Designing a minibinder against a Croceicoccus MarR regulator

An aspartate sits near the end of a helix in this target, a MarR family transcriptional regulator from Croceicoccus, placing a negative charge beside an arginine and a lysine. A helical minibinder of 94 residues is modelled against this patch and a neighbouring helix. All structures and outcomes here come from computation, and none has been checked by experiment.

Target sequence: MDNNFAYLATDIGRLFRKRLDCAARPIGVTGAQLRVLLYLDRKPGANQVTLASFLEVEPITAGRMIDRMVAAELVERRADPEDRRAWLLFATAKGDELLARMGGQVEDMLDLALDGLSVDERNALISLLDRVRCNLLMEPETVEARHG

Starting binder: MSEEEMYFLFRNAADDLRYYARGLEYDPSEREAIRYQVERVRRMVERSEDPEKYERELELAERFAEEGDADALEEFLEEVEELREEIKEERRRR

Here is the predicted structure of the unmutated complex.
């Protein structure tokens, strides 16, 4: 049971990434760049290390990608007021406009993935996935204490 | 930005605000993400072809960000769905 969920979640993530790669091609960005913009849309102000972890690449690889996106004016860096050695990452207006242009393709992909689910089922699925996400964000010691 | 692009901006914002609202119990810094997101929407509305068209949606999002008004968030989501229906109607005309 538990392994089946973890396997499905991982495979669904892979399948979405594959479709995002295809969606990015016509507008001249890579799937990875599109995922960066989607991530920063949800998590504005993320630092580069956190972004690298999300992309599952080494920090230096993420840094080179971010440098290219800054040069393309899709992403900007802002100084972290709480850590002078760190940069906070944000999508630019150009990056936001690029995401908006892709909105129809992303909506079509989600309609395909959720086909056959009622509105109530879609809402319930999202709520359950978010609960699972929140559980995974907890520290292991905190989770064990709750079960104790 | 076109009306279709503005709809997808609002759709993304609605998804993000819903996501942050669910996360507030575990991470109070989500209030800063909410405020940032609503300010970004305000700036994009000001850059749109018809900012006055989106005044209601923006007011609701700002009330949620400033006051934590859950009813304002739900009304915002309803207004975004109305924008979707407008875009669907326009697509049929093309």

Each design mutates the best design so far, beginning with the starting binder.

What does Y19L do in the binder's first helix?

Prediction: The design is expected to be a weaker binder, so Y19 stays. The tyrosine lies against target R42, K43 and R133 and hydrogen-bonds to R133. With leucine, the binder cannot be placed reliably. A purely hydrocarbon side chain may suit these charged neighbours poorly.

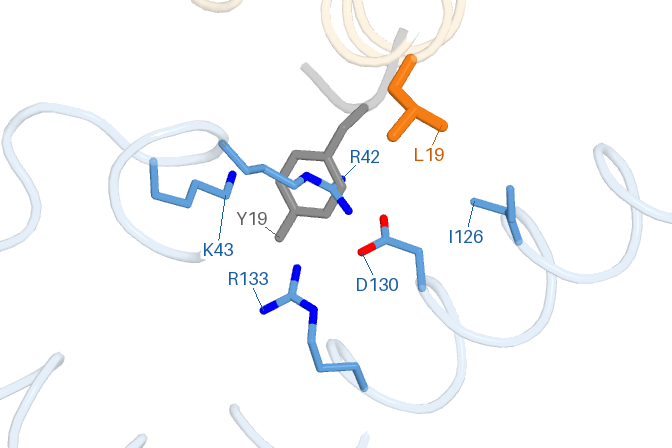
Y19L near target R42, K43 and R133, with the old side chain gray, the new one orange and target residues blue. The close-ups each come from a single predicted structure, whose polar contacts are dashed; some don't hold up in repeat predictions, and the text doesn't count them.

How does D16E, in the same helix, fare?

Prediction: The calculation strongly disfavors it, and it is dropped. Binder D16 forms a salt bridge with target R42 but also sits close to the negative charge of target D41. Glutamate gives no dependable binding geometry, perhaps because it keeps that repulsion while adding length.

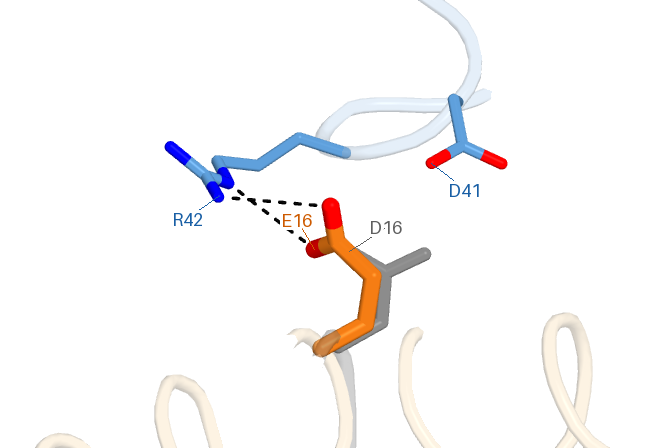
D16E beside target D41 and R42.

What about D16N?

Prediction: This design is predicted to bind more tightly and becomes the best design so far. Asparagine trades the salt bridge for hydrogen bonds to target R42 and to the side chain and backbone of D41. Binder R40 also gains a hydrogen bond to that backbone. A neutral amide of similar size probably relieves the repulsion while preserving the fit.

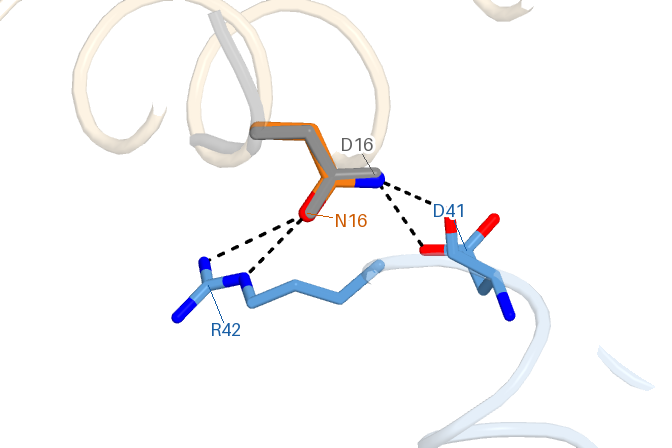
D16N beside target D41 and R42.

What follows from R40I in the binder's second helix?

Prediction: Binding is predicted to be far weaker, and R40 is retained. The arginine forms salt bridges with target D41 and D96, besides its backbone hydrogen bond. Short, nonpolar isoleucine can supply none of these, which may explain why the modelled complex becomes uncertain.

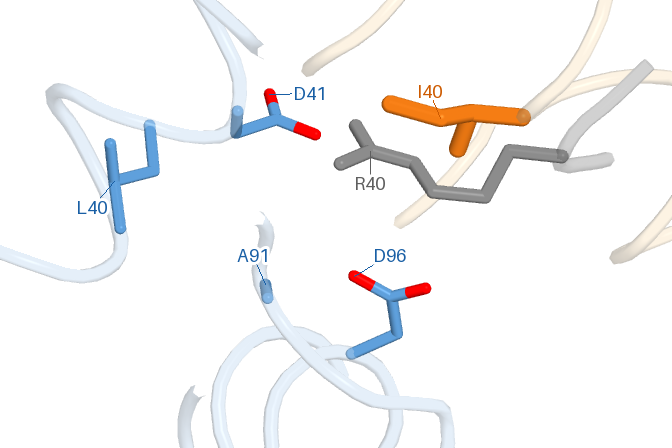
R40I among target L40, D41, A91 and D96.

How does the first helix take L9F?

Prediction: The mutation is favored by the calculation and carried forward. Leucine has no consistent target contact, whereas phenylalanine rests against target D96, presumably thanks to its longer reach. Elsewhere, binder M1 meets target A100, and binder R43 gains contact with target A93 and a salt bridge to D96. Binder Y7 and R84 lose their links to target E107, so the gain may reflect a wider adjustment.

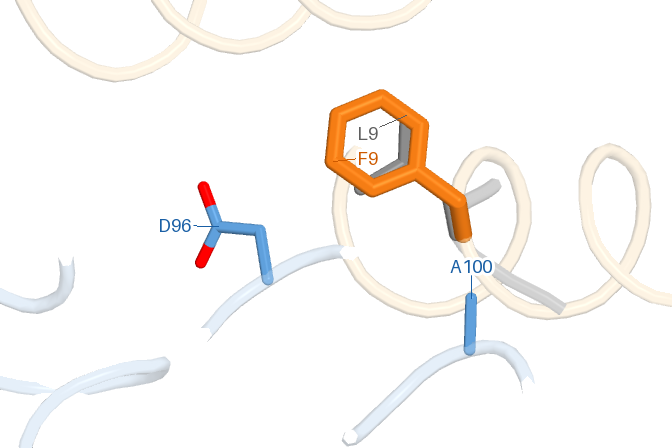
L9F near target D96 and A100.

What happens with Y19E?

Prediction: Expected binding is about the same, and Y19 stays. In the best design so far, the tyrosine touches target R42 and hydrogen-bonds to K43. Glutamate instead forms a salt bridge with R42. One polar interaction seems to compensate for another, an option that leucine lacks.

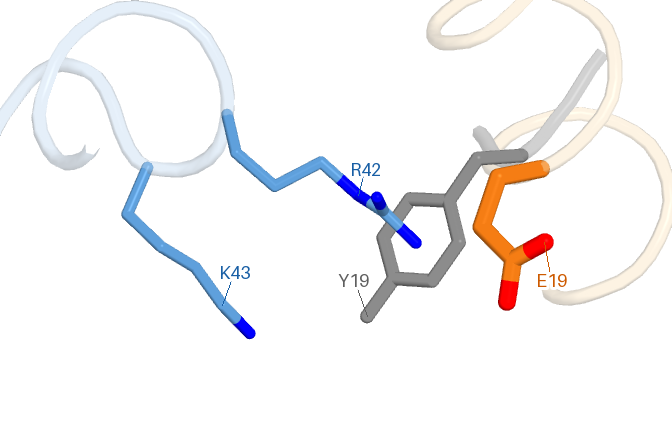
Y19E near target R42 and K43.

Does Y20W, one position along, change anything?

Prediction: The calculation has no clear preference, so Y20 remains. Both rings hydrogen-bond to the backbone of target R42. Tryptophan also leans on target R42 and P44, while binder M1 loses contact with target A100. The extra ring surface brings no evident net benefit.

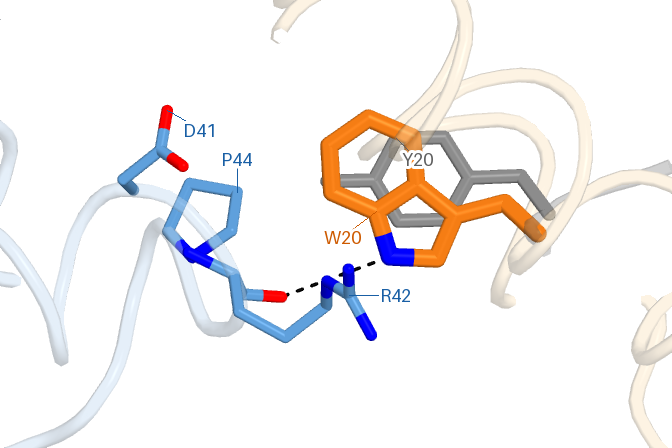
Y20W near target D41, R42 and P44.

What is the effect of F9Y?

Prediction: The design is expected to bind about equally well, and F9 is kept. Either ring lies against target D96, suggesting that the hydroxyl adds little. Binder R84 regains its salt bridge with target E107 without shifting the outcome.

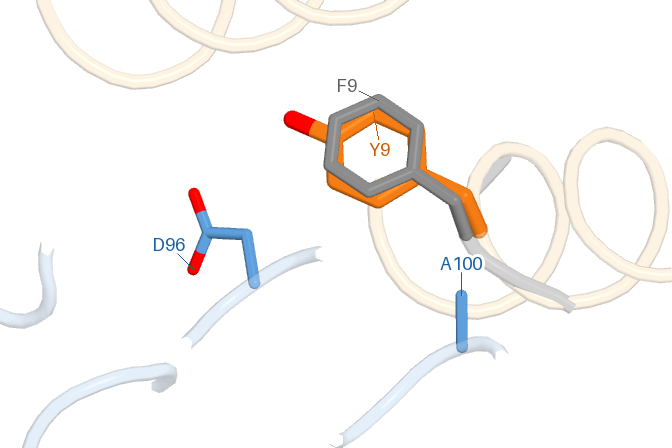
F9Y near target D96 and A100.

What do E5S and R11E in the first helix do together with R91M in the fourth?

Prediction: Computed binding is essentially unchanged, and none is adopted. Binder E5 touches target A100 and R101, while serine reaches only A100. The other mutations remove salt bridges from binder R11 to target E107 and from binder R91 to target D108. These bridges appear dispensable, although opposing effects could cancel within the group.

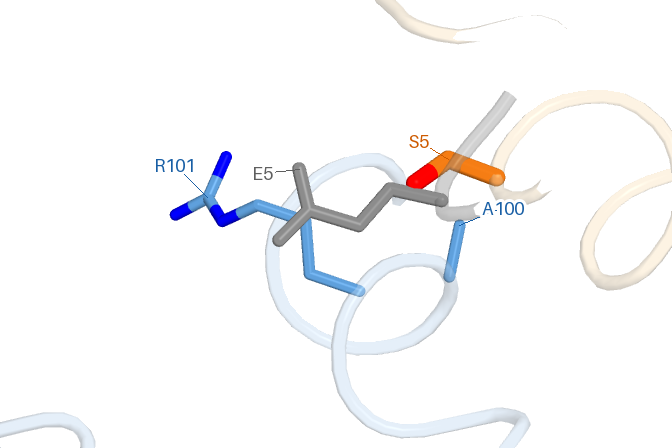
E5S near target A100 and R101.

How do F8H and F9L fare alongside Y36V in the second helix?

Prediction: This is expected to be a much weaker binder, and the set is discarded. Histidine keeps the contacts of binder F8 with target G103, G104 and E107, adding hydrogen bonds to the glycine backbones. Leucine loses the contact with target D96. Valine still touches target P44 but lacks the tyrosine's contact with F90 and hydrogen bond to the A91 backbone. Lost aromatic packing is a plausible cause, and F9L undoes an earlier gain, but each mutation's share is unknown.

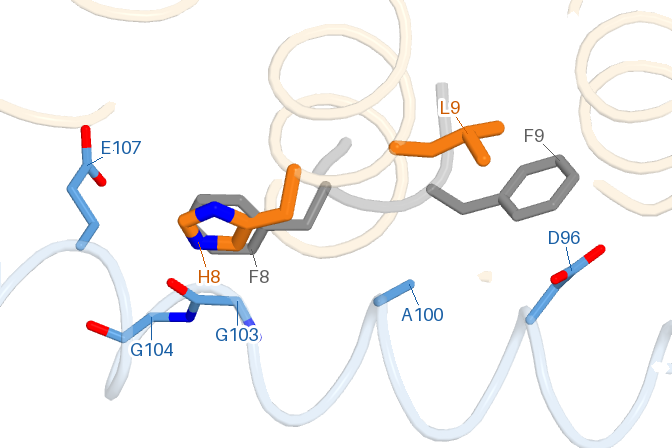
F8H and F9L near target D96, A100, G103, G104 and E107.

What comes of combining F8Y, E30Y and E90A?

Prediction: Tighter binding is predicted, and all three enter the best design so far. Binder Y8 stays against target G103, G104 and E107, adding contact with A100 and a hydrogen bond to E107. In the binder's second helix, Y30 only grazes target K43, where E30 has no lasting contact. Position 90, in the fourth helix, has no steady partner before or after. The new hydrogen bond is an appealing explanation, but removing two negative charges may also matter.

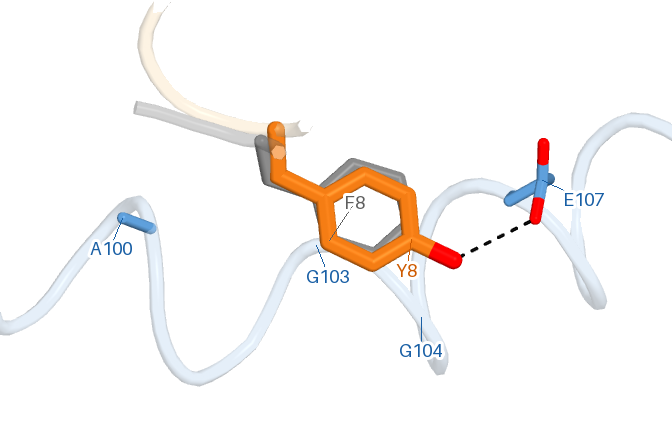
F8Y near target A100, G103, G104 and E107.

How does Y20W behave in this background?

Prediction: Again it is neither favored nor disfavored, and Y20 stays. The tyrosine now touches target R42 and hydrogen-bonds to the backbones of D41 and R42. Tryptophan gives up the D41 bond but reaches target P44, as does binder A33. This looks like an even exchange.

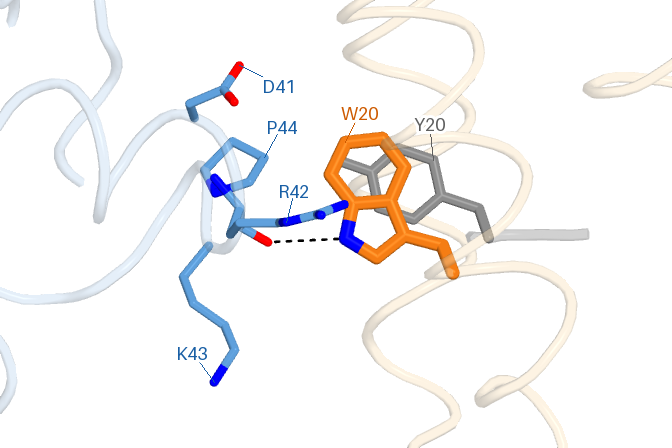
Y20W among target D41, R42, K43 and P44.

What happens when E5V, N16L and R40E come together?

Prediction: The design is predicted to bind far more weakly and is set aside. Beforehand, binder E5 touches target R101, binder N16 hydrogen-bonds to target D41 and R42, and binder R40 pairs with target D41 and D96. Afterward, no trustworthy arrangement emerges. Leucine's side chain cannot hydrogen-bond, and glutamate would face two acids, so both are likely contributors, though neither is isolated here.

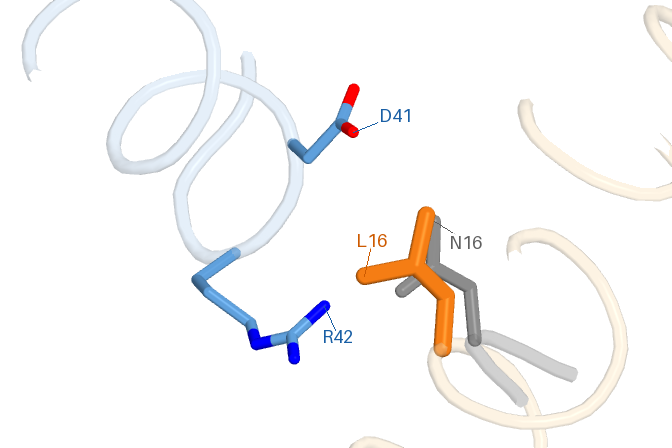
N16L beside target D41 and R42.

What does E32G do in the second helix?

Prediction: Modelled binding stays about level, and E32 is retained. Neither residue makes steady contact with the target. Glycine can loosen a helix, and binder Y20 stops resting against target R42, but no clear penalty appears.

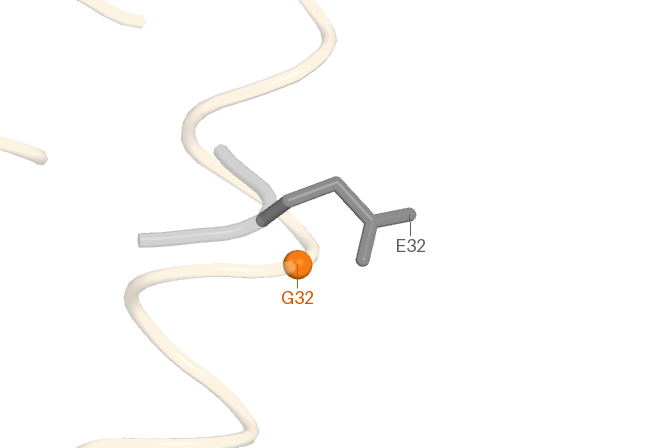
E32G, with no target residue close enough to be drawn.

How does the combination of F9V, Y20I and R91D fare?

Prediction: It is heavily disfavored by the calculation and is not kept. Valine loses the ring's contact with target D96 and merely brushes A100. Isoleucine loses the hydrogen bonds to the target D41 and R42 backbones, and aspartate loses the salt bridge that binder R91 now makes with target E107. Hydrogen bonds from binder N12 to target D41, and from binder Y36 and R43 to target A91, also disappear. The disruption seems widespread and cannot be assigned to one mutation.

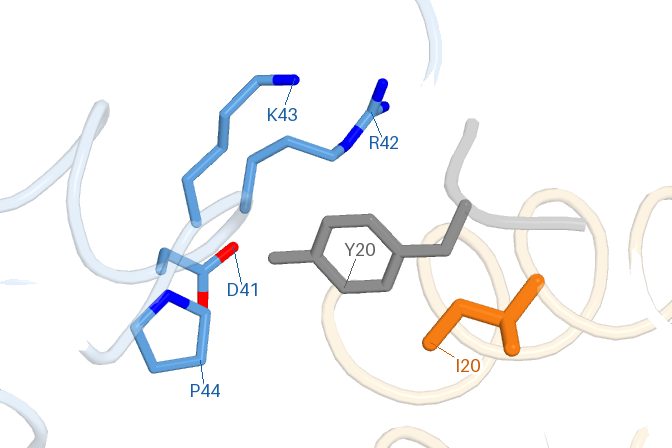
Y20I among target D41, R42, K43 and P44.

The best design overall carries F8Y, L9F, D16N, E30Y and E90A. It is expected to be a much stronger binder than the start, and its interface is modelled with confidence.

Final binder: MSEEEMYYFFRNAADNLRYYARGLEYDPSYREAIRYQVERVRRMVERSEDPEKYERELELAERFAEEGDADALEEFLEEVEELREEIKEARRRR

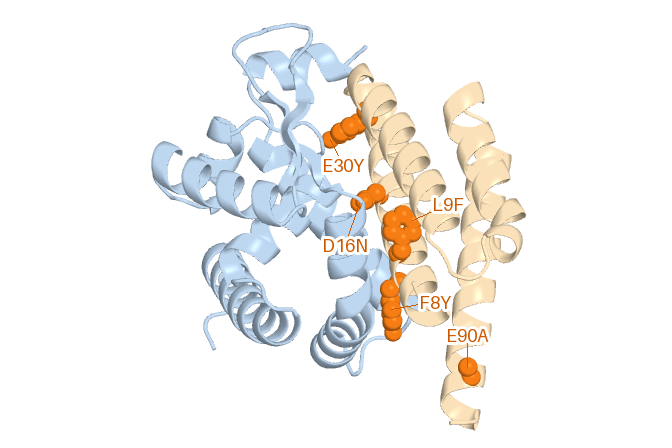
The whole final complex, with the target pale blue, the binder pale orange and side chains that differ from the start as orange spheres.

The predictions favor a binder that surrounds target D41 with polar partners: neutral asparagine at binder position 16, supported by N12, and arginine at 40, which also reaches target D96. They favor phenylalanine or tyrosine at binder position 9 and accept tyrosine or tryptophan at 20, where both hydrogen-bond to the target backbone. Position 19 accepts tyrosine or glutamate. The favored design also places binder Y8 over target G103 and G104, and binder Y36 against target P44 and F90, though the evidence for these comes from grouped mutations.

The calculations argue against an acid at binder position 16, replacing the arginine at 40, and leucine at 19. They also disfavor combinations that exchange the rings at 9 and either 20 or 36 for smaller aliphatic side chains.